Student: The target is a PepSY domain-containing protein from Pseudomonadota: MKKKLLSLDEMEPIAKEATRRALSEYPEPSKEDQANWTLGKFEAESEGLFEIYIPSEQPLDAKVISRARVDRRTGAVSVEVFLEK

The starting nanobody, numbered sequentially along its chain, is: DVQLVESGGGLVQPGGSLRLSCAASGFTFSTYAMGWFRQAPGKEREFIGAIHPSGKMEWYAYSEKGRFTISRDNSKNTLYLQMNSLRPEDTAVYYCAALRYPPGHTSSADYWGQGTLVTVSS

Modelled complex:
């Protein structure tokens, strides 16, 4: 029996909860701040990437808020946060 | 000639659902990121979501709280937007766009559709 890799839909709740926990150690963003956020969901071969960023007119000026990585085989997750404490 | 034609708009009650479609022609659909924007009266056009040509990358405005799902069918040159739990503030003209990179800002759109009106009202 072939082991099924997690899909974006299956990884998203894992990434969402891990990101919520990681961000809870930082000042809570206002609703005004969050209105400018974009969530990117990327399914790579072995992992899912879930990034929150602020887009810009110039793509290289986009500011990443957080990046979650989910292992597609195991569901193991790690989160990087790019906010100042 | 490039054409993006949205359909599926209409009147729906709060809490309801709609599925929008965007039929594309005149360019190589399978090489473009495709996205949805909307514009309410008196407001600027705002980003809703986008999907990569491979279908393996999706982007959403964070404020949508998971109510909207974007998808595409490259064999039919068609982009879709599933909208659930609709609210009166979702009332707007919804636009399909062909995007170069990266999505989230109107300046990334090479081509725009004509729009389809969604009205959420009791």
């Amino acid at each position: 029996m072939k082991k099924k890799l997690l899909s974006l839909d299956e990884m998203e709740p894992i990434a969402k909860e891990a990101t919520r926990r990681a961000l809870s150690e930082y000042p809570e963003p206002s609703k005004e701040d969050q209105a400018n956020w974009t969530l990117g969901k990327f399914e790579a071969e072995s992992e899912g990437l879930f990034e929150i960023y602020i887009p810009s007119e110039q793509p290289l000026d986009a500011k990443v808020i957080s990046r979650a990585r989910v292992d597609r085989r195991t569901g193991a997750v790690s989160v990087e946060v790019f906010l100042e404490k | 000639d490039v054409q993006l034609v949205e359909s599926g708009g209409g009147l729906v009650q709060p809490g309801g659902s709609l599925r929008l479609s965007c039929a594309a022609s005149g360019f190589t659909f399978s090489t473009y990121a495709m996205g949805w924007f909307r514009q309410a009266p008196g407001k600027e056009r705002e980003f809703i979501g986008a999907i990569h040509p491979s279908g393996k990358m999706e982007w959403y405005a964070y404020s949508e709280k998971g109510r909207f799902t974007i998808s595409r069918d490259n064999s039919k040159n068609t982009l879709y937007l599933q909208m659930n739990s609709l609210r009166p503030e979702d009332t707007a003209v919804y636009y399909c766009a062909a995007l170069r990179y990266p999505p989230g800002h109107t300046s990334s759109a090479d081509y725009w559709g004509q729009g389809t009106l969604v009205t959420v009202s009791s």

The structures are computed, so every effect on binding is a prediction rather than a measurement.

What does P103L+H105W+S107Y do in the binder's CDR3?

Tutor: H105 rests against target E57, S107 grazes that residue, and P103 brushes target Y53 and P55. Predicted affinity is far lower, and no reliable binding pose emerges. Three larger side chains may crowd the loop, though their effects can't be separated.

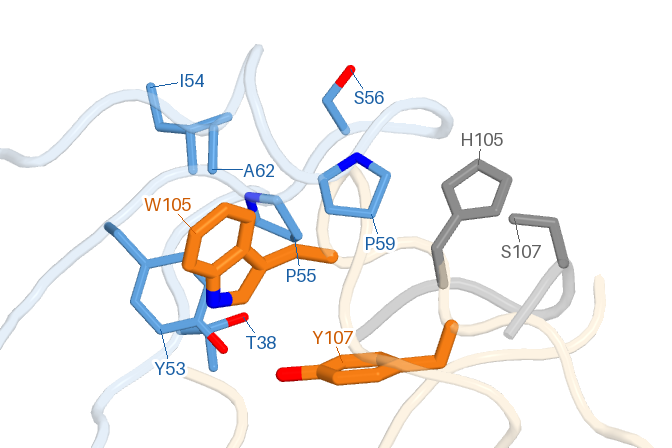
H105W and S107Y overlaid on the parent pose near target Y53, P55, S56 and P59, with old side chains gray, new ones orange and target residues blue. These views use one predicted model apiece and draw its polar contacts as dashes; a bond that most other predictions lack is treated as absent in the text.

Student: What about P53L in CDR2?

Tutor: Binder P53 has no lasting contact with the target. The replacement is expected to hurt, and the pose becomes uncertain. Proline's rigidity may help shape this loop.

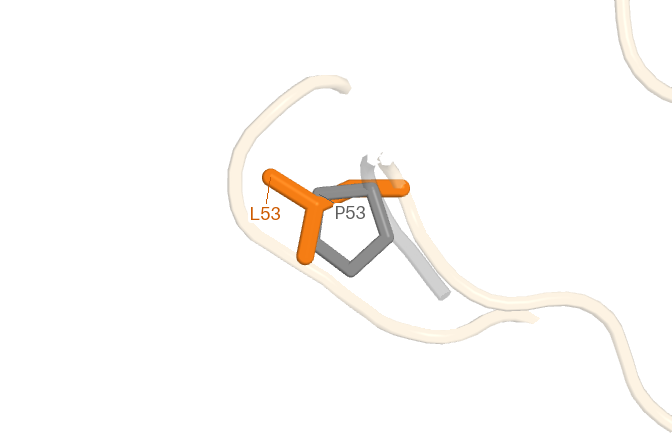
Binder P53L, with no target residue close enough to show.

Student: And S54K, next door?

Tutor: S54 also lacks a steady partner. Computed binding goes down, with no dependable pose, and the contacts don't explain why.

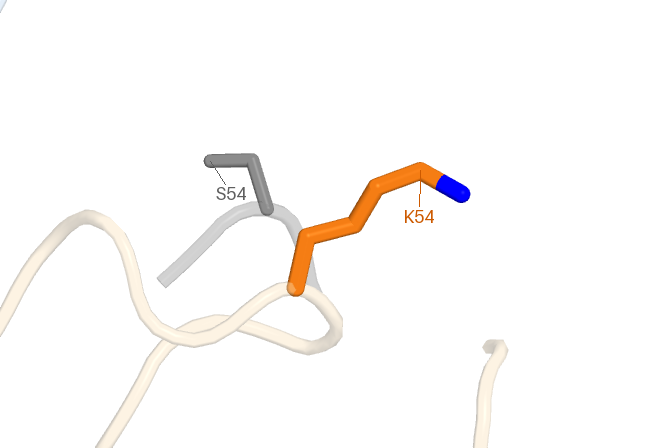
Binder S54K, with no target residue in range.

Student: How does Y32N+M57Q+T106P fare?

Tutor: M57 in CDR2 lies against target F42, while Y32 in CDR1 and T106 in CDR3 make no regular contact. This variant is a much poorer predicted binder and can't be placed reliably. Disturbing the methionine's fit against an aromatic ring is one possible cause, and a new proline could also distort CDR3.

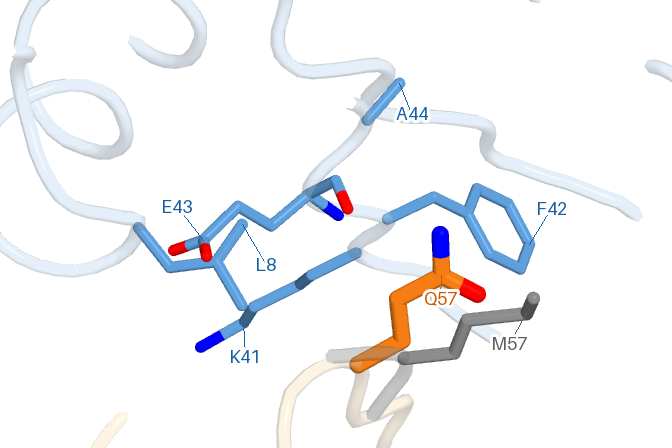
M57Q overlaid on the parent pose, near target L8, K41, F42 and E43.

Student: What happens with D110L in CDR3?

Tutor: D110 doesn't engage the target, and predicted affinity is about the same. Leucine finds no partner either, so the charge seems dispensable. The starting design remains the parent sequence.

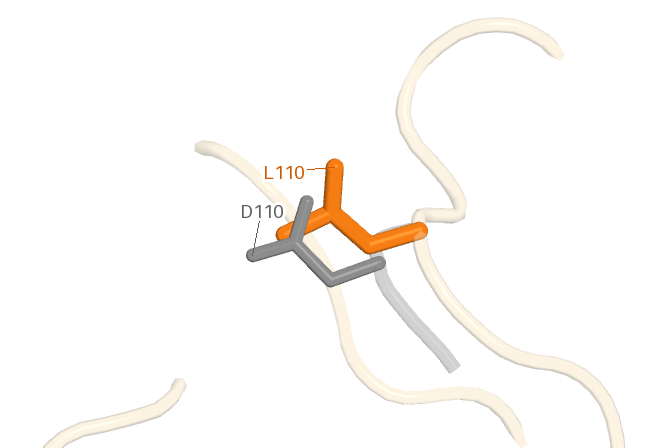
Binder D110L, with no target residue nearby.

Student: And E58T in CDR2?

Tutor: Binder E58 forms a backbone-to-backbone hydrogen bond with target K41. Computed binding drops sharply, leaving no trustworthy pose. Threonine has the same backbone groups, so the side chain presumably matters too, perhaps through local shape or attraction to the lysine.

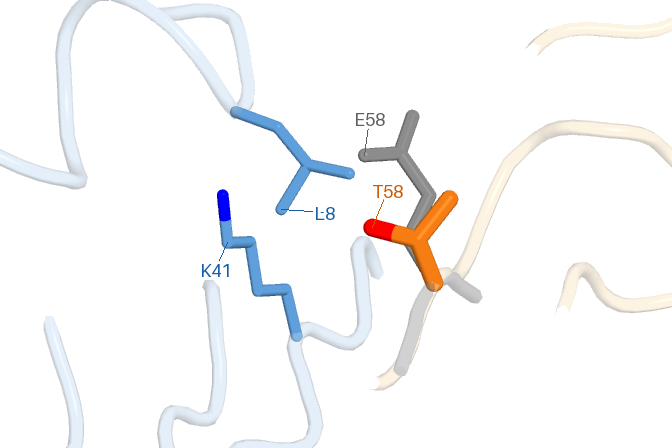
E58T overlaid on the parent pose, beside target L8 and K41.

Student: What does P102M do?

Tutor: P102 in CDR3 sits against target P59. The replacement is expected to hurt badly, and the binder's placement becomes unclear. Methionine is also nonpolar, which suggests that proline's compact ring or backbone restraint is what counts.

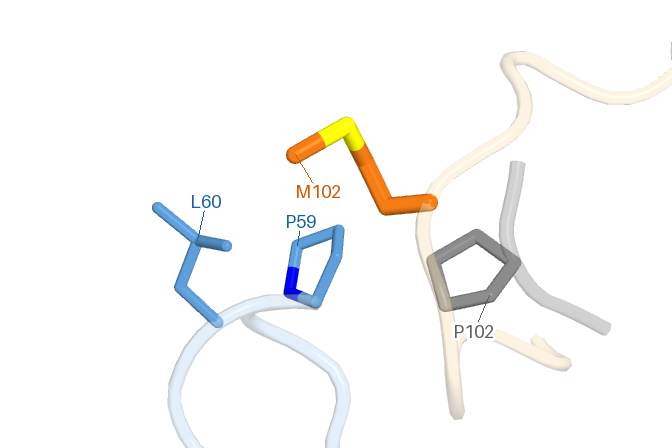
P102M beside target P59 and L60.

Student: How about H105G?

Tutor: This removes the side chain that leans on target E57. Computed binding is essentially unchanged. Glycine loses the contact, but binder S107 gains a hydrogen bond to E57, which may compensate. The replacement isn't kept.

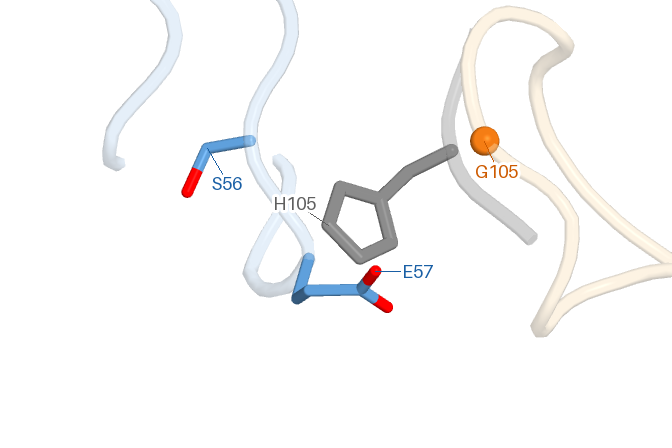
H105G beside target S56 and E57.

Student: What comes of P53L+L99G+Y101G?

Tutor: Binder P53 and L99 have no stable target contact, and Y101 only skims target P59. Predicted affinity is much lower, without a convincing pose. P53L is already unfavorable alone, and two glycines may additionally loosen CDR3.

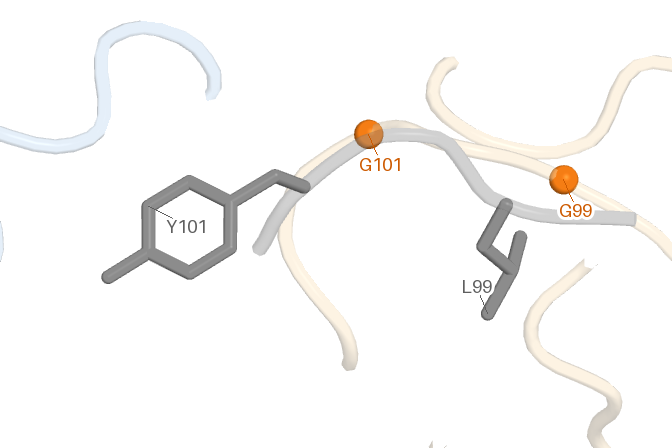
Binder Y101G and L99G, with no target residue close enough to show.

Student: And E58K?

Tutor: That reverses the charge of the residue whose backbone pairs with target K41. It makes a far poorer predicted binder, with no settled pose. Repulsion between lysines is plausible, but neutral threonine is also costly, so losing glutamate may be the shared problem.

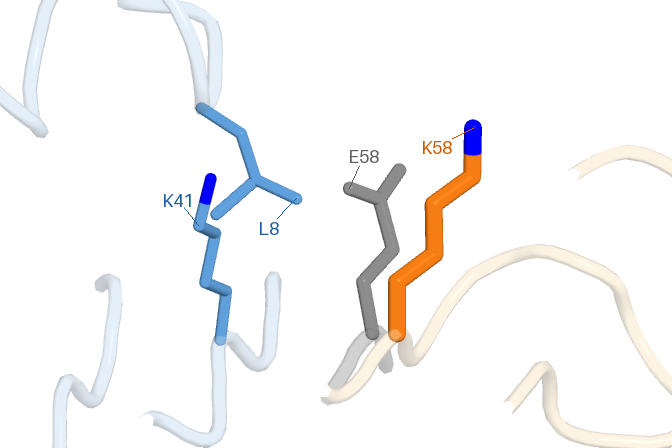
E58K beside target L8 and K41.

Student: What about Y101F?

Tutor: Binder Y101 just reaches target P59. Predicted affinity stays about level. Phenylalanine makes no steady contact, suggesting that the hydroxyl and that light touch contribute little. The parent sequence stays as it is.

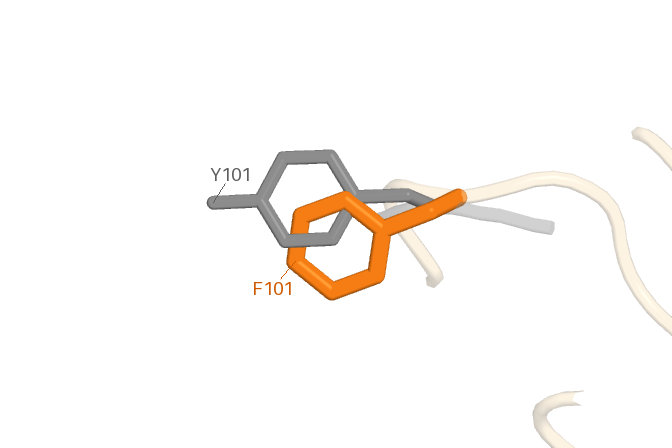
Binder Y101F, with no target residue in range.

Student: How does M57N do?

Tutor: Binder M57 presses on target F42, and computed binding goes down with the replacement. Asparagine still meets F42, but a short polar amide probably suits the ring less well than a flexible, hydrophobic methionine.

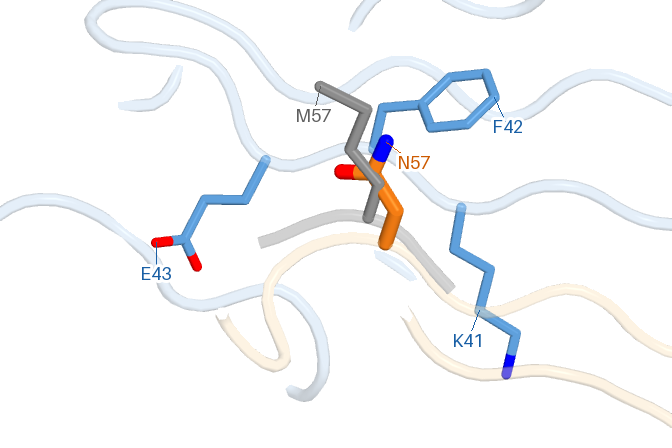
M57N beside target K41, F42 and E43.

Student: And M34V in CDR1?

Tutor: M34 has no lasting contact with the target. Predicted affinity is far higher, and this variant becomes the parent sequence. Valine doesn't engage the target either, but contacts appear elsewhere: framework F47 meets target T38, P102 reaches target Y53, and S107 hydrogen-bonds to the backbone of target E57. Position 34 usually points into a nanobody's core, so a smaller, branched residue may adjust how the binding surface sits.

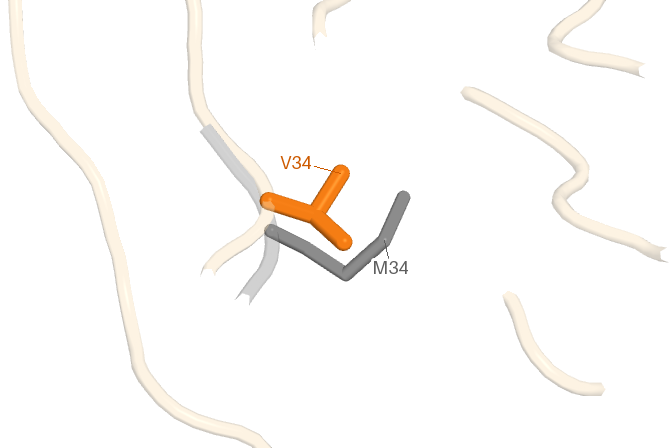
Binder M34V, with no target residue nearby.

Student: What does E58W+P102L+S107Y do to that parent sequence?

Tutor: E58 pairs with the backbone of target K41, P102 lies against target Y53 and P59, and S107 touches and hydrogen-bonds to target E57. Computed binding falls steeply, and no clear pose remains. Added bulk may disrupt these close fits. The result agrees with the single replacements at 58 and 102, though it isolates no cause.

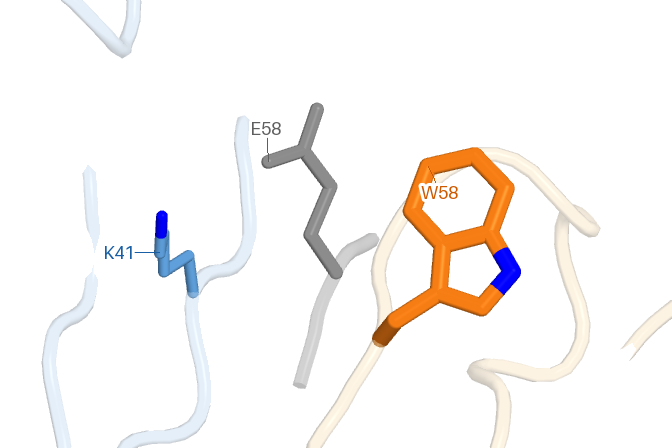
E58W beside target K41.

Student: What about S54K with V34 in place?

Tutor: Binder S54 still has no regular partner, and the replacement is again expected to hurt. This time there is a pose, but the lysine makes no steady contact in it. An indirect effect on CDR2 is possible.

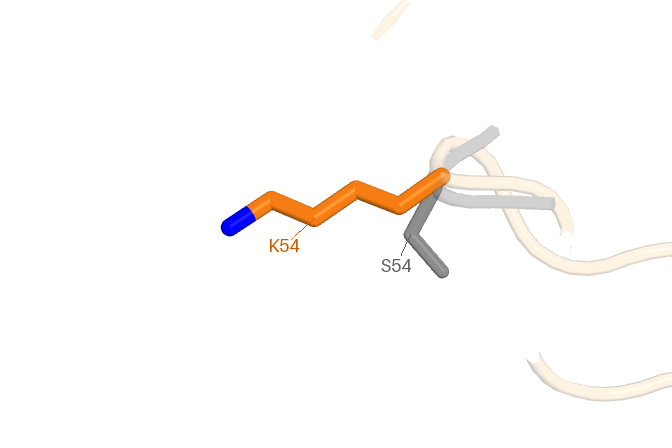
Binder S54K in the V34 background, with no target residue in range.

Student: And M57W+R100V+H105Y?

Tutor: M57 contacts target F42, R100 grazes target P59, and H105 rests on target S56 and E57. The variant is a much poorer predicted binder whose placement is uncertain. Tryptophan may be too large beside F42, but either CDR3 replacement could contribute.

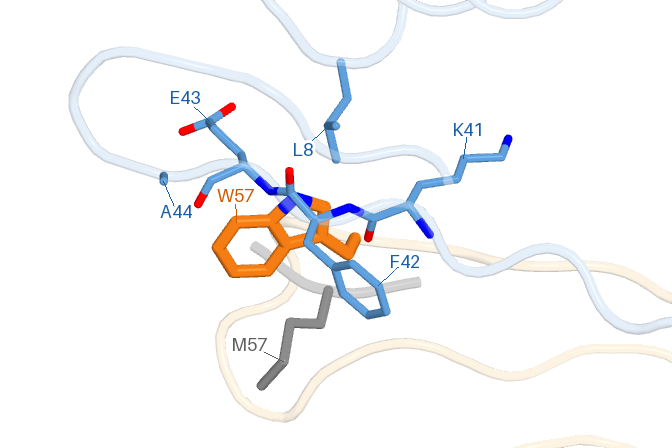
M57W overlaid on the parent pose, near target L8, K41, F42 and E43.

Student: How does F29S in CDR1 fare?

Tutor: F29 makes no sustained target contact. Computed binding goes up, so F29S joins M34V in the parent sequence. Serine has no steady partner either, and the contacts leave the gain unexplained.

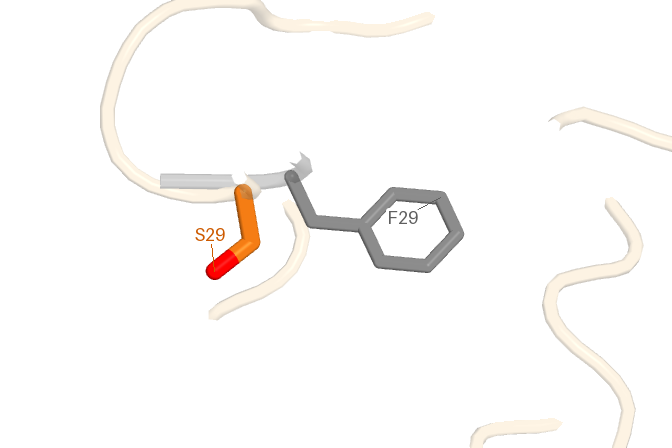
Binder F29S, with no target residue nearby.

Student: What happens with Y101I+S107A+D110L?

Tutor: Y101 brushes target P59, S107 touches target E57 and hydrogen-bonds to its backbone, and D110 has no partner. Together the replacements are expected to help, and they are kept. I101 still brushes P59, A107 stays against E57 without the hydrogen bond, and L110 remains unengaged. Binder R100 now settles against P59, so CDR3 may sit more favorably. No single replacement earns the credit, and D110L alone makes little difference in the starting design.

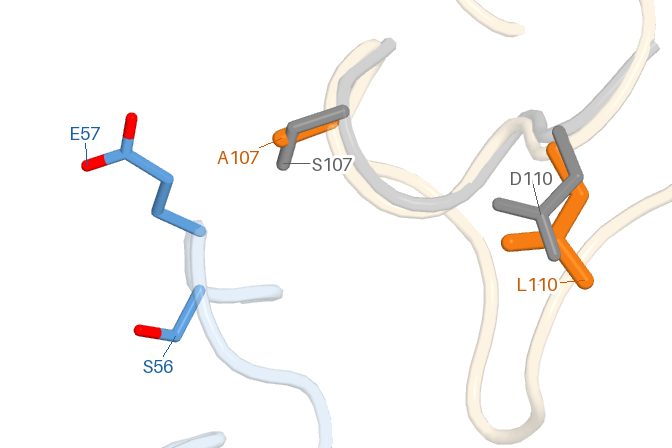
S107A and D110L, with target S56 and E57.

Student: Which design comes out best overall?

Tutor: The one carrying F29S+M34V+Y101I+S107A+D110L. Its predicted affinity is far higher than the starting design's, and its interface is modeled with confidence.

Its sequence is: DVQLVESGGGLVQPGGSLRLSCAASGFTSSTYAVGWFRQAPGKEREFIGAIHPSGKMEWYAYSEKGRFTISRDNSKNTLYLQMNSLRPEDTAVYYCAALRIPPGHTASALYWGQGTLVTVSS

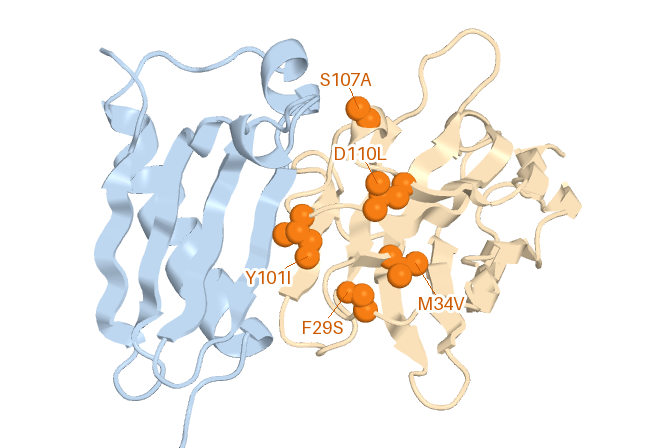
The whole final complex, with the target pale blue, the binder pale orange and side chains that differ from the start as orange spheres.

Student: So what does this target want from a binder?

Tutor: The predictions favor backbone pairing along a target strand: binder K56, E58 and Y60 hydrogen-bond to target E43, K41 and L39, and Y62 continues the pattern at target W37. K56 adds a salt bridge to E43. Aromatic side chains cover the nearby surface, with F47 on target T38, W59 on target T38, G40, F42 and Y53, and Y62 on target Q34, W37 and I52. Of these binder positions, only 58 is varied, and it favors glutamate. At 57, methionine is the preferred partner for target F42.

In CDR3, the predictions favor proline at 102 against target Y53 and P59, supported by R100 on P59 and a backbone hydrogen bond from P103 to Y53. Small side chains are tolerated at 105 and 107, near target E57. Away from the interface, valine at 34 and serine at 29 raise predicted affinity.

They argue against replacing binder P53, E58 or P102, putting lysine at 54, or placing a polar amide at 57. Large aromatics at 105 and 107 also look risky, though they appear only alongside other replacements.